Biochemist: Which surface of the target does this binder cover? The target is a GNAT family N-acetyltransferase from Paracholeplasma, and the design is a 69-residue minibinder.

Target sequence: MERIVTKRLVLRALKPSDAAAMFDYAKTDEVGPQAGWTPHKSVEESANILNYMIRTNEVWGITTRDNDTLIGTIGLHKDEDEKSTFRSLGYVLHPAYHGQGLMTEAVKALIVYAFEQTNIDIIGCGHFTDNIASQRVIEKCGFIYQKNIEKDFNLFGFKVRKTCAEYEITIDMYKENKLLWQQH

Starting binder: GLPPSLRLDPASAREIERQLREVYADKPDLPIRVEAEPGALVINIDGFEWVPEKAADALLLVRRIRDAR

Co-folded model of the target and the binder:
């Protein structure tokens, strides 16, 4: 897992000792439901999910530069075709760190890594249509809207249906984009 | 006698809504609406919609949300 350093953040490999910090944000109703999952009930639940993330090797832990305590996760998830160059972007951040541009900073850094250091050529991302904060992050990162789709989620043991806005950014769009923050 | 049972009716919808507002007392502006429809209760919380077709499932949903908070 490549370590990625930004102005304010470190994206690093997850480790088993992150479980308590993960539970601290994953237990709240301010994180999981907007990402399609039920708040975690225990540190043991967080540890099990964390171990799965470590095994898949698709997810970075997010920390600040001066504190190695986990404050979120960001990942590039493979689809069913192992040879595919498409990845699905997913991320969450501890509520105390919302509203500071940190997720936009993390996502931009991961996009640069993906298109410059790997064979990925398309990144997809989505948000619930009523999730304005996530919409702003995705749009600031240069993703282009594609379509709305209906998805089913399990929240609190029951099915709920949500409309999700789906977006993509391609390596060609990345190369053609002349945003001041971009480096080639 | 048989105990009163929760039904798929407007009175039961109002009671479920009251319980949910109690669970979310720390968020008084959170949109919560519960309505009775033929064969179901429609529960909307902050844009998430559940449509239990049994009143007992509506109560179970409330309990699970309460337990997660």
């Amino acid at each position: 897992m490549e370590r990625i350093v930004t102005k304010r953040l470190v994206l690093r490999a997850l480790k088993p000792s992150d479980a308590a910090a993960m539970f601290d944000y994953a237990k709240t109703d301010e994180v999981g439901p907007q990402a399609g999952w039920t708040p975690h009930k225990s540190v043991e639940e967080s540890a099990n999910i964390l171990n799965y993330m470590i095994r898949t090797n698709e997810v970075w832990g997010i920390t600040t530069r001066d504190n190695d305590t986990l404050i979120g996760t960001i990942g590039l998830h493979k689809d069913e075709d192992e040879k595919s160059t498409f990845r699905s972007l997913g991320y969450v951040l501890h509520p105390a760190y919302h509203g500071q541009g940190l997720m936009t900073e993390a996502v931009k850094a991961l996009i640069v890594y993906a298109f410059e250091q790997t064979n990925i050529d398309i990144i997809g991302c989505g948000h619930f249509t009523d999730n304005i904060a996530s919409q702003r992050v995705i749009e600031k990162c240069g993703f282009i809207y594609q379509k709305n789709i209906e998805k089913d989620f399990n929240l609190f043991g029951f099915k709920v249906r949500k409309t999700c806005a789906e977006y993509e950014i391609t390596i060609d769009m990345y190369k053609e984009n002349k945003l001041l923050w971009q480096q080639h | 006698g048989l105990p009163p049972s929760l039904r798929l009716d407007p009175a039961s919808a109002r009671e479920i809504e009251r319980q949910l507002r109690e669970v979310y007392a720390d968020k008084p502006d959170l949109p919560i609406r519960v309505e009775a429809e033929p064969g179901a209760l429609v529960i909307n919380i902050d844009g998430f919609e559940w449509v239990p077709e049994k009143a007992a499932d509506a109560l179970l949903l409330v309990r699970r949300i309460r337990d997660a908070r």

Structural biologist: It mainly covers the target's stretch from L155 to K162, where two strands and their connecting loop present F156 and F158. It also reaches the target's P33, Q34 and F128, and the acidic loop residue D29. Every structure here, and every gain or loss, is a computational estimate rather than a measurement.

Biochemist: Each step is compared with the incumbent, the best design so far. What happens with F48Y?

Structural biologist: F48, on the binder's third strand, nestles among the target's P33, Q34, F128, L155, V160 and K162. The tyrosine version ranks far lower. It has no reliable binding pose, so I can only infer that this enclosed site lacks room or a partner for the added hydroxyl.

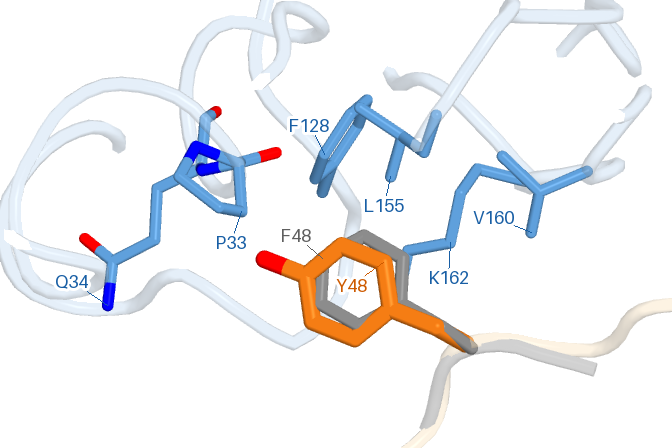
F48Y is shown with the old side chain in gray, the new in orange, and target residues P33, Q34, F128, L155, V160 and K162 in blue. Throughout, dashed lines are the polar contacts of just the one model drawn; a bond that most other predictions lack is treated as absent in the text.

Biochemist: And going smaller, with F48G?

Structural biologist: This removes the ring that fills that same site, and predicted affinity is much lower. The binder cannot be placed with confidence. Glycine probably leaves a cavity and loosens the strand; together, the two edits suggest a close fit around phenylalanine.

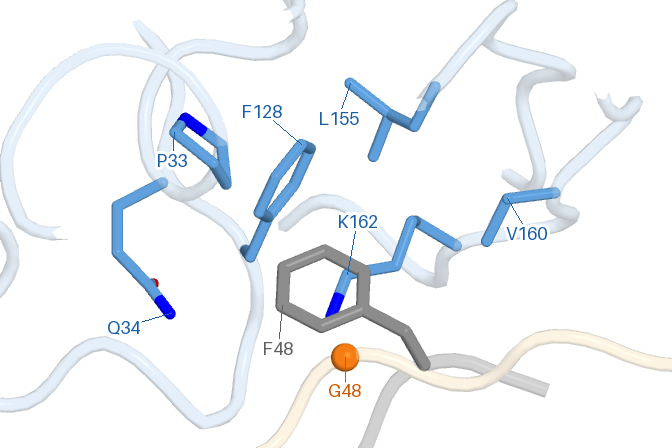
F48G is shown among target residues P33, Q34, F128, L155, V160 and K162.

Biochemist: What does R69K do?

Structural biologist: R69, at the binder's C-terminus, forms a salt bridge with the target's D29. With lysine, the design is expected to be a much weaker binder, and its docking is uncertain. Since the charge is retained, arginine's reach or its broad hydrogen-bonding group may be what counts.

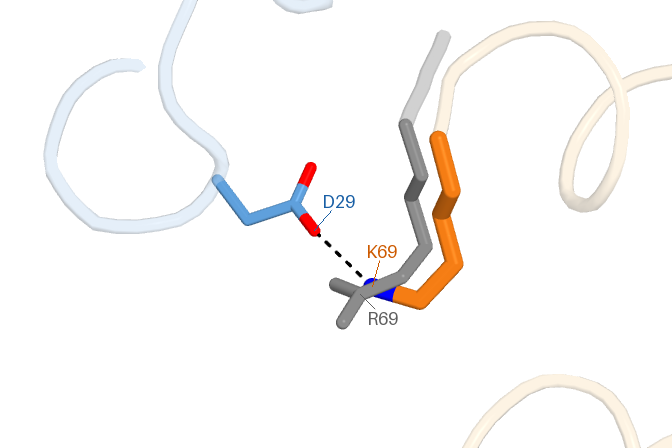
R69K is shown beside target residue D29.

Biochemist: How about Y24I?

Structural biologist: Y24, in the binder's first helix, only grazes the target's D29. The edit ranks far lower, leaving no dependable pose. That faint contact doesn't explain the loss, though the tyrosine may support the binder's own fold.

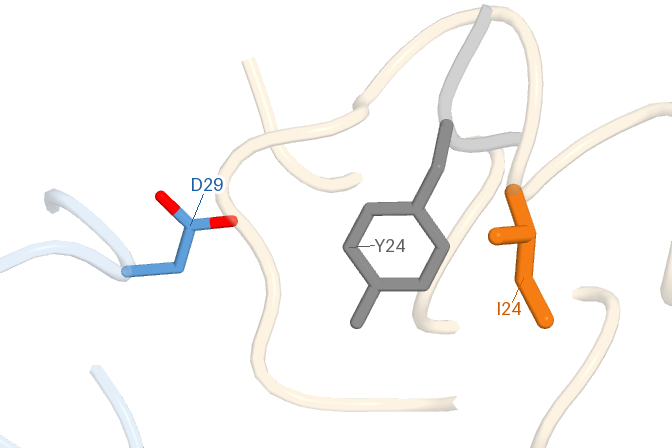
Y24I is overlaid on the incumbent's pose near target residue D29.

Biochemist: What comes of K27V?

Structural biologist: The binder's K27 sits in a loop and pairs its charge with the target's D29. Predicted affinity is far lower with valine, and no convincing complex emerges. A short, uncharged side chain cannot make that salt bridge, which is the likely cost.

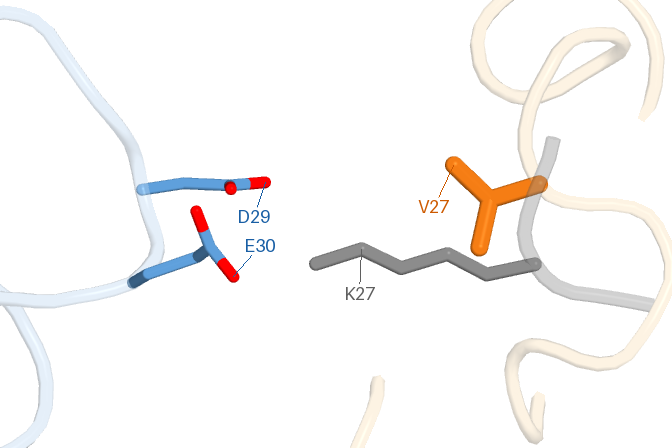
K27V is shown with target residues D29 and E30.

Biochemist: And L60M?

Structural biologist: L60, in the binder's second helix, rests against the target's F158. This design ranks lower. Methionine still meets F158, so the contacts alone don't account for it; perhaps branched leucine fits the ring better or gives up less freedom on binding.

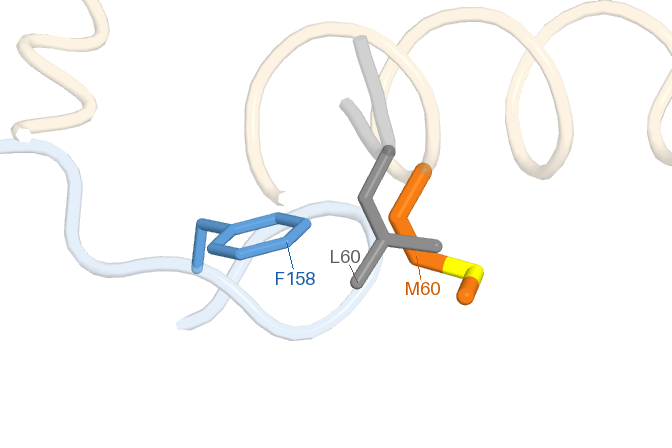
L60M is shown against target residue F158.

Biochemist: How does R69F fare?

Structural biologist: It replaces the arginine paired with the target's D29, and it ranks far lower. The binding arrangement is unresolved. Phenylalanine offers the carboxylate no countercharge, and since lysine also lost, the position seems to need arginine's geometry along with its charge.

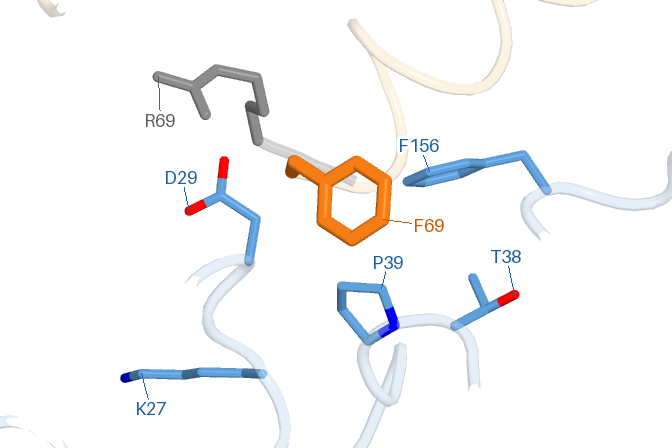
R69F is overlaid on the incumbent's pose with target residues K27, D29, T38, P39 and F156.

Biochemist: What about I65Q?

Structural biologist: I65, on the binder's second helix, lies against the target's F156. Glutamine is expected to give a much weaker binder, with no trustworthy pose. Its polar amide is probably a poor substitute for hydrocarbon against that ring.

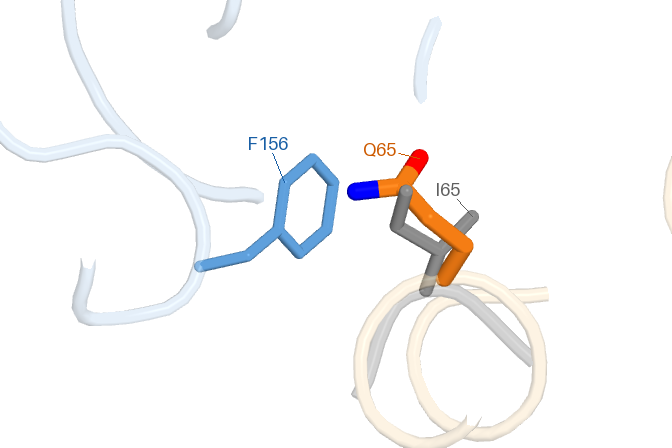
I65Q is overlaid on the incumbent's pose beside target residue F156.

Biochemist: What happens with A68H?

Structural biologist: A68, near the end of that helix, just brushes the target's K27 and F156. The histidine design ranks higher and becomes the incumbent. H68 lies against the target's T38, P39, K41 and F156 and hydrogen-bonds to the backbone of P39. The gain plausibly comes from engaging a loop that alanine is too short to hold.

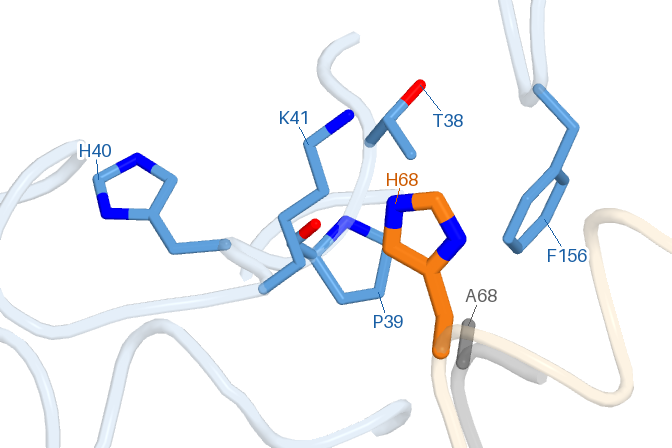
A68H is shown with target residues T38, P39, H40, K41 and F156.

Biochemist: And a different ring there, H68Y?

Structural biologist: Histidine has those loop contacts, the F156 contact and the backbone hydrogen bond. With tyrosine, predicted affinity is lower, so H68 stays. Y68 meets the same target residues, and the binder's W50 picks up contact with the target's F156, but the bond to P39 is gone. That suggests the bond is worth more than extra bulk.

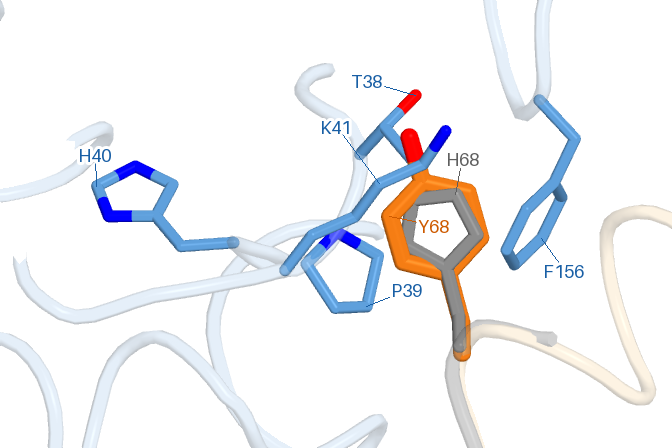
H68Y is shown with target residues T38, P39, H40, K41 and F156.

Biochemist: What does R64Y do?

Structural biologist: R64, in the binder's second helix, lies along the target's F156 and F158 and hydrogen-bonds to the F156 backbone. The variant ranks far lower and cannot be docked reliably. Arginine offers a flexible hydrocarbon stem for the rings and a polar tip for the backbone, a combination rigid tyrosine probably cannot position.

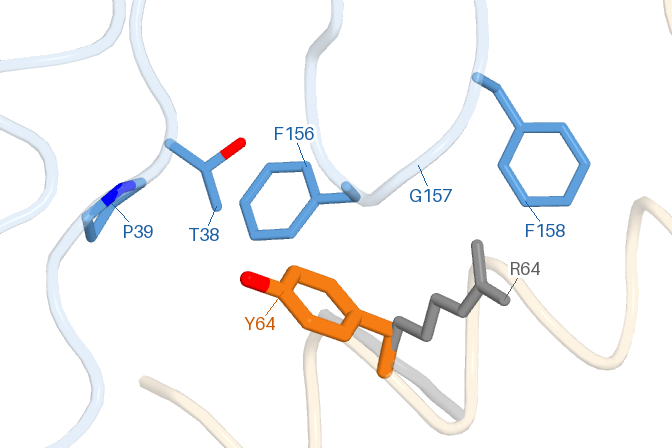
R64Y is overlaid on the incumbent's pose with target residues T38, P39, F156, G157 and F158.

Biochemist: How about Y24H?

Structural biologist: This is again the tyrosine that skims the target's D29. Predicted affinity is much lower, and the pose is in doubt. The interface offers little explanation, but since neither isoleucine nor a smaller ring substitutes, the full tyrosine may be needed within the binder.

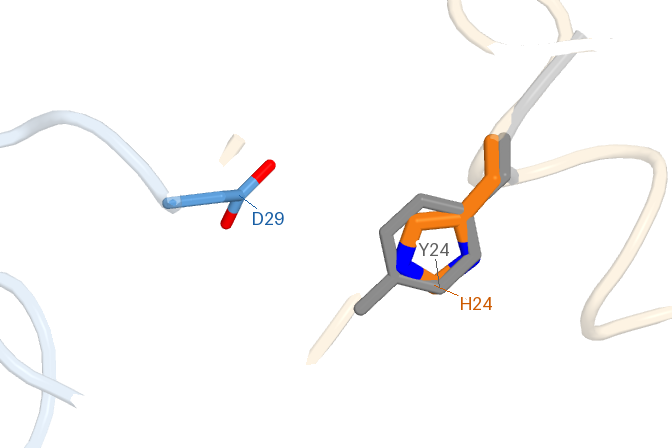
Y24H is overlaid on the incumbent's pose near target residue D29.

Biochemist: And L61G?

Structural biologist: In the incumbent, L61 on the second helix contacts the target's F158. The glycine design is expected to be a far weaker binder, and it finds no settled placement. Glycine removes the nonpolar side chain and tends to destabilize helices, so either effect could contribute.

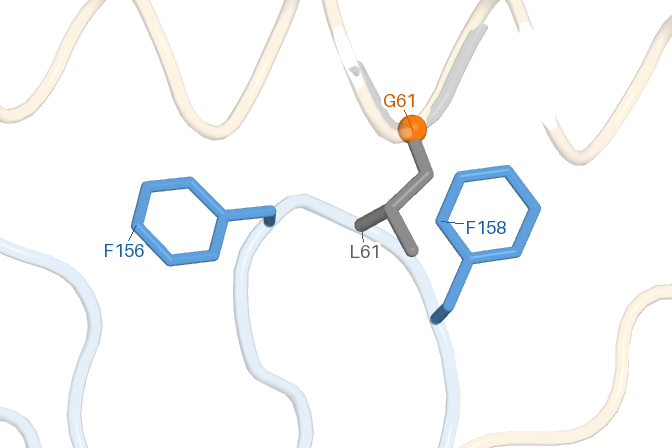
L61G is overlaid on the incumbent's pose with target residues F156 and F158.

Biochemist: What comes of P52L?

Structural biologist: P52, on the binder's third strand, makes no consistent contact with the target. Leucine ranks higher and is carried forward alongside H68. L52 reaches the target's F158, probably burying more of that ring. Replacing proline also restores a backbone NH, which may suit the strand.

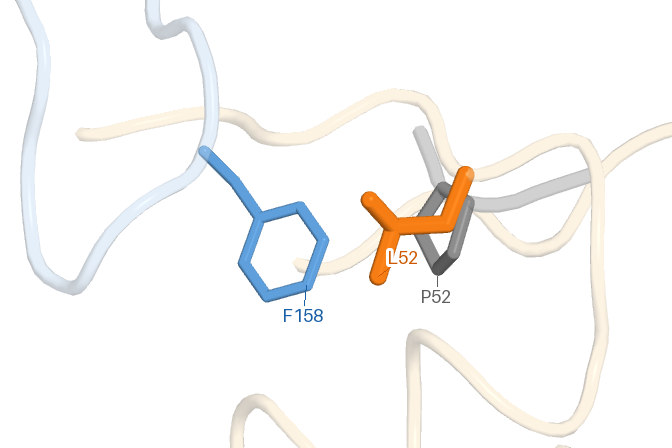
P52L is shown beside target residue F158.

Biochemist: How does S12F fare?

Structural biologist: S12, in the binder's first helix, has no lasting contact with the target. Predicted affinity is far lower after this edit. Phenylalanine makes no such contact either, so the interface doesn't explain it; the bulky ring might disturb the binder's fold.

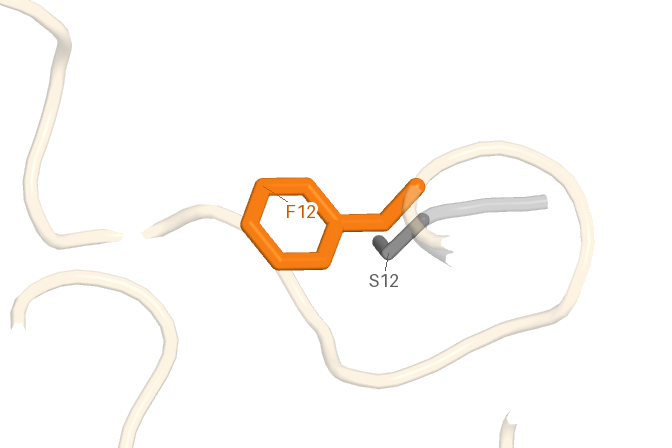
S12F is shown with no target residue close enough to draw.

Biochemist: What about H68A, now that L52 is present?

Structural biologist: Here H68 touches the target's T38, K41 and F156 and bonds to the P39 backbone. Going back to alanine ranks lower. A68 contacts P39 and F156 but loses T38, K41 and the hydrogen bond, supporting the idea that histidine's hold on the loop still matters.

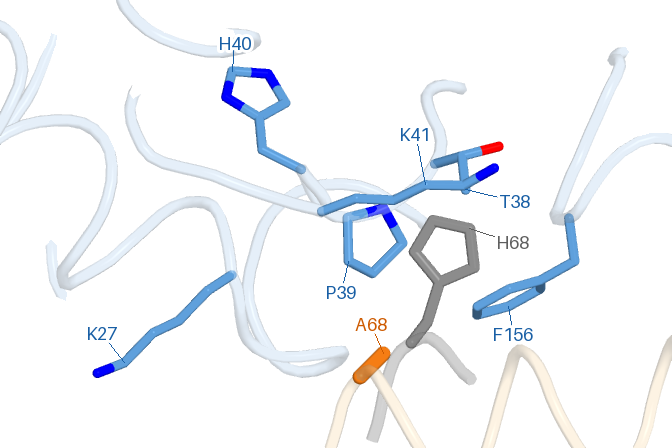
H68A is shown with target residues K27, T38, P39, H40, K41 and F156.

Biochemist: And K27Y?

Structural biologist: The binder's K27 now forms salt bridges with both D29 and E30 of the target. With tyrosine, the design is expected to be a much weaker binder. Y27 keeps no stable contact with the target. As with valine, the likely problem is losing the positive charge facing this acidic loop.

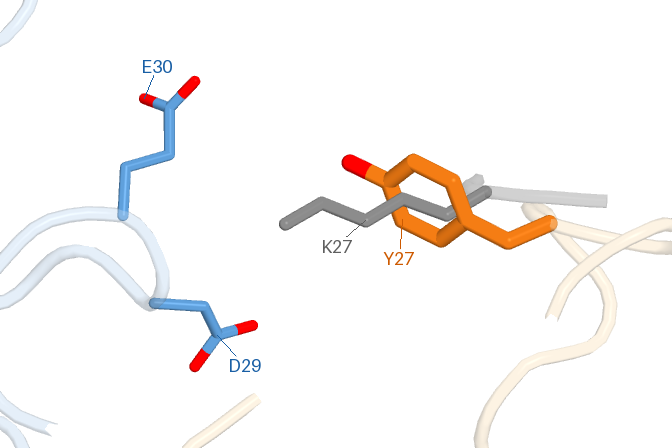
K27Y is shown with target residues D29 and E30.

Biochemist: What happens with L61N?

Structural biologist: L61 lies against both F156 and F158 of the target in this incumbent. Asparagine ranks far lower, with no credible bound arrangement. Like glycine, it is a poorer helix former than leucine and lacks its nonpolar bulk, which could explain both results.

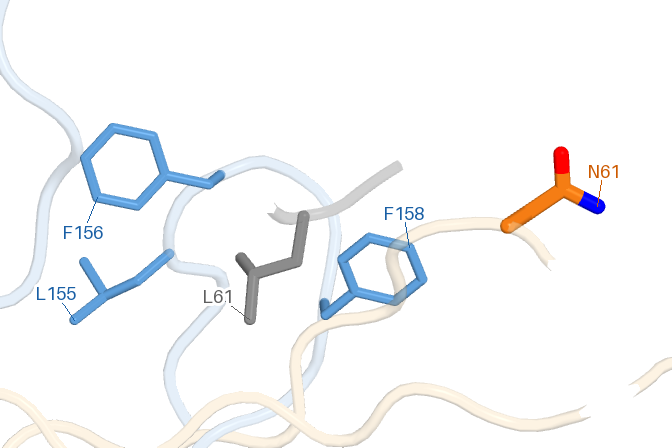
L61N is overlaid on the incumbent's pose with target residues L155, F156 and F158.

Biochemist: Which design is best overall?

Structural biologist: The one carrying P52L/A68H. It ranks far higher than the start, and its interface is predicted with confidence.

Final binder: GLPPSLRLDPASAREIERQLREVYADKPDLPIRVEAEPGALVINIDGFEWVLEKAADALLLVRRIRDHR

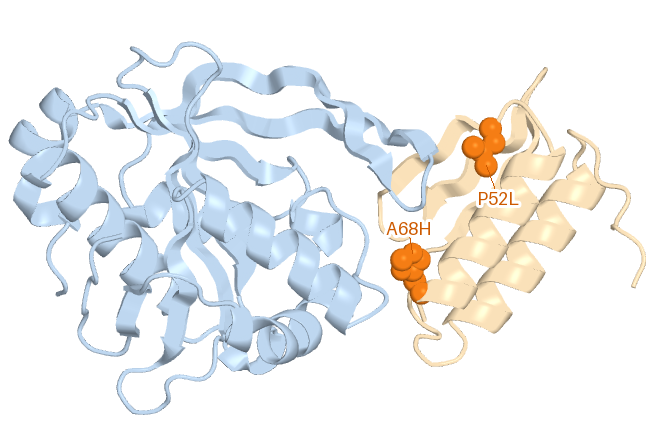
The whole final complex is shown with the target in pale blue, the binder in pale orange, and the side chains changed by P52L/A68H as orange spheres.

Biochemist: So what does this target want from a binder?

Structural biologist: The predictions favor nonpolar cover for the target's F156 and F158, supplied by leucines at binder positions 52, 60 and 61 and isoleucine at 65. They also favor phenylalanine at 48, in the site lined by the target's P33, Q34, F128, L155, V160 and K162.

Around that core, they favor side chains that combine packing with a hydrogen bond to the target's backbone: R64 to F156, and H68 to P39. The binder's W50 does likewise with L155, while its G47 bonds to K162 and its D57 touches F158, though no step tests those three. The target's acidic loop is best matched by the binder's K27, facing D29 and E30, and R69, facing D29.

The predictions argue against polar side chains at binder positions 61 and 65, glycine at 48 or 61, and removing either charge facing the acidic loop. Even conservative edits such as F48Y, L60M and R69K lower predicted affinity. They also favor keeping the binder's S12 and Y24 over the replacements tried, so having little contact with the target does not make a position free to change.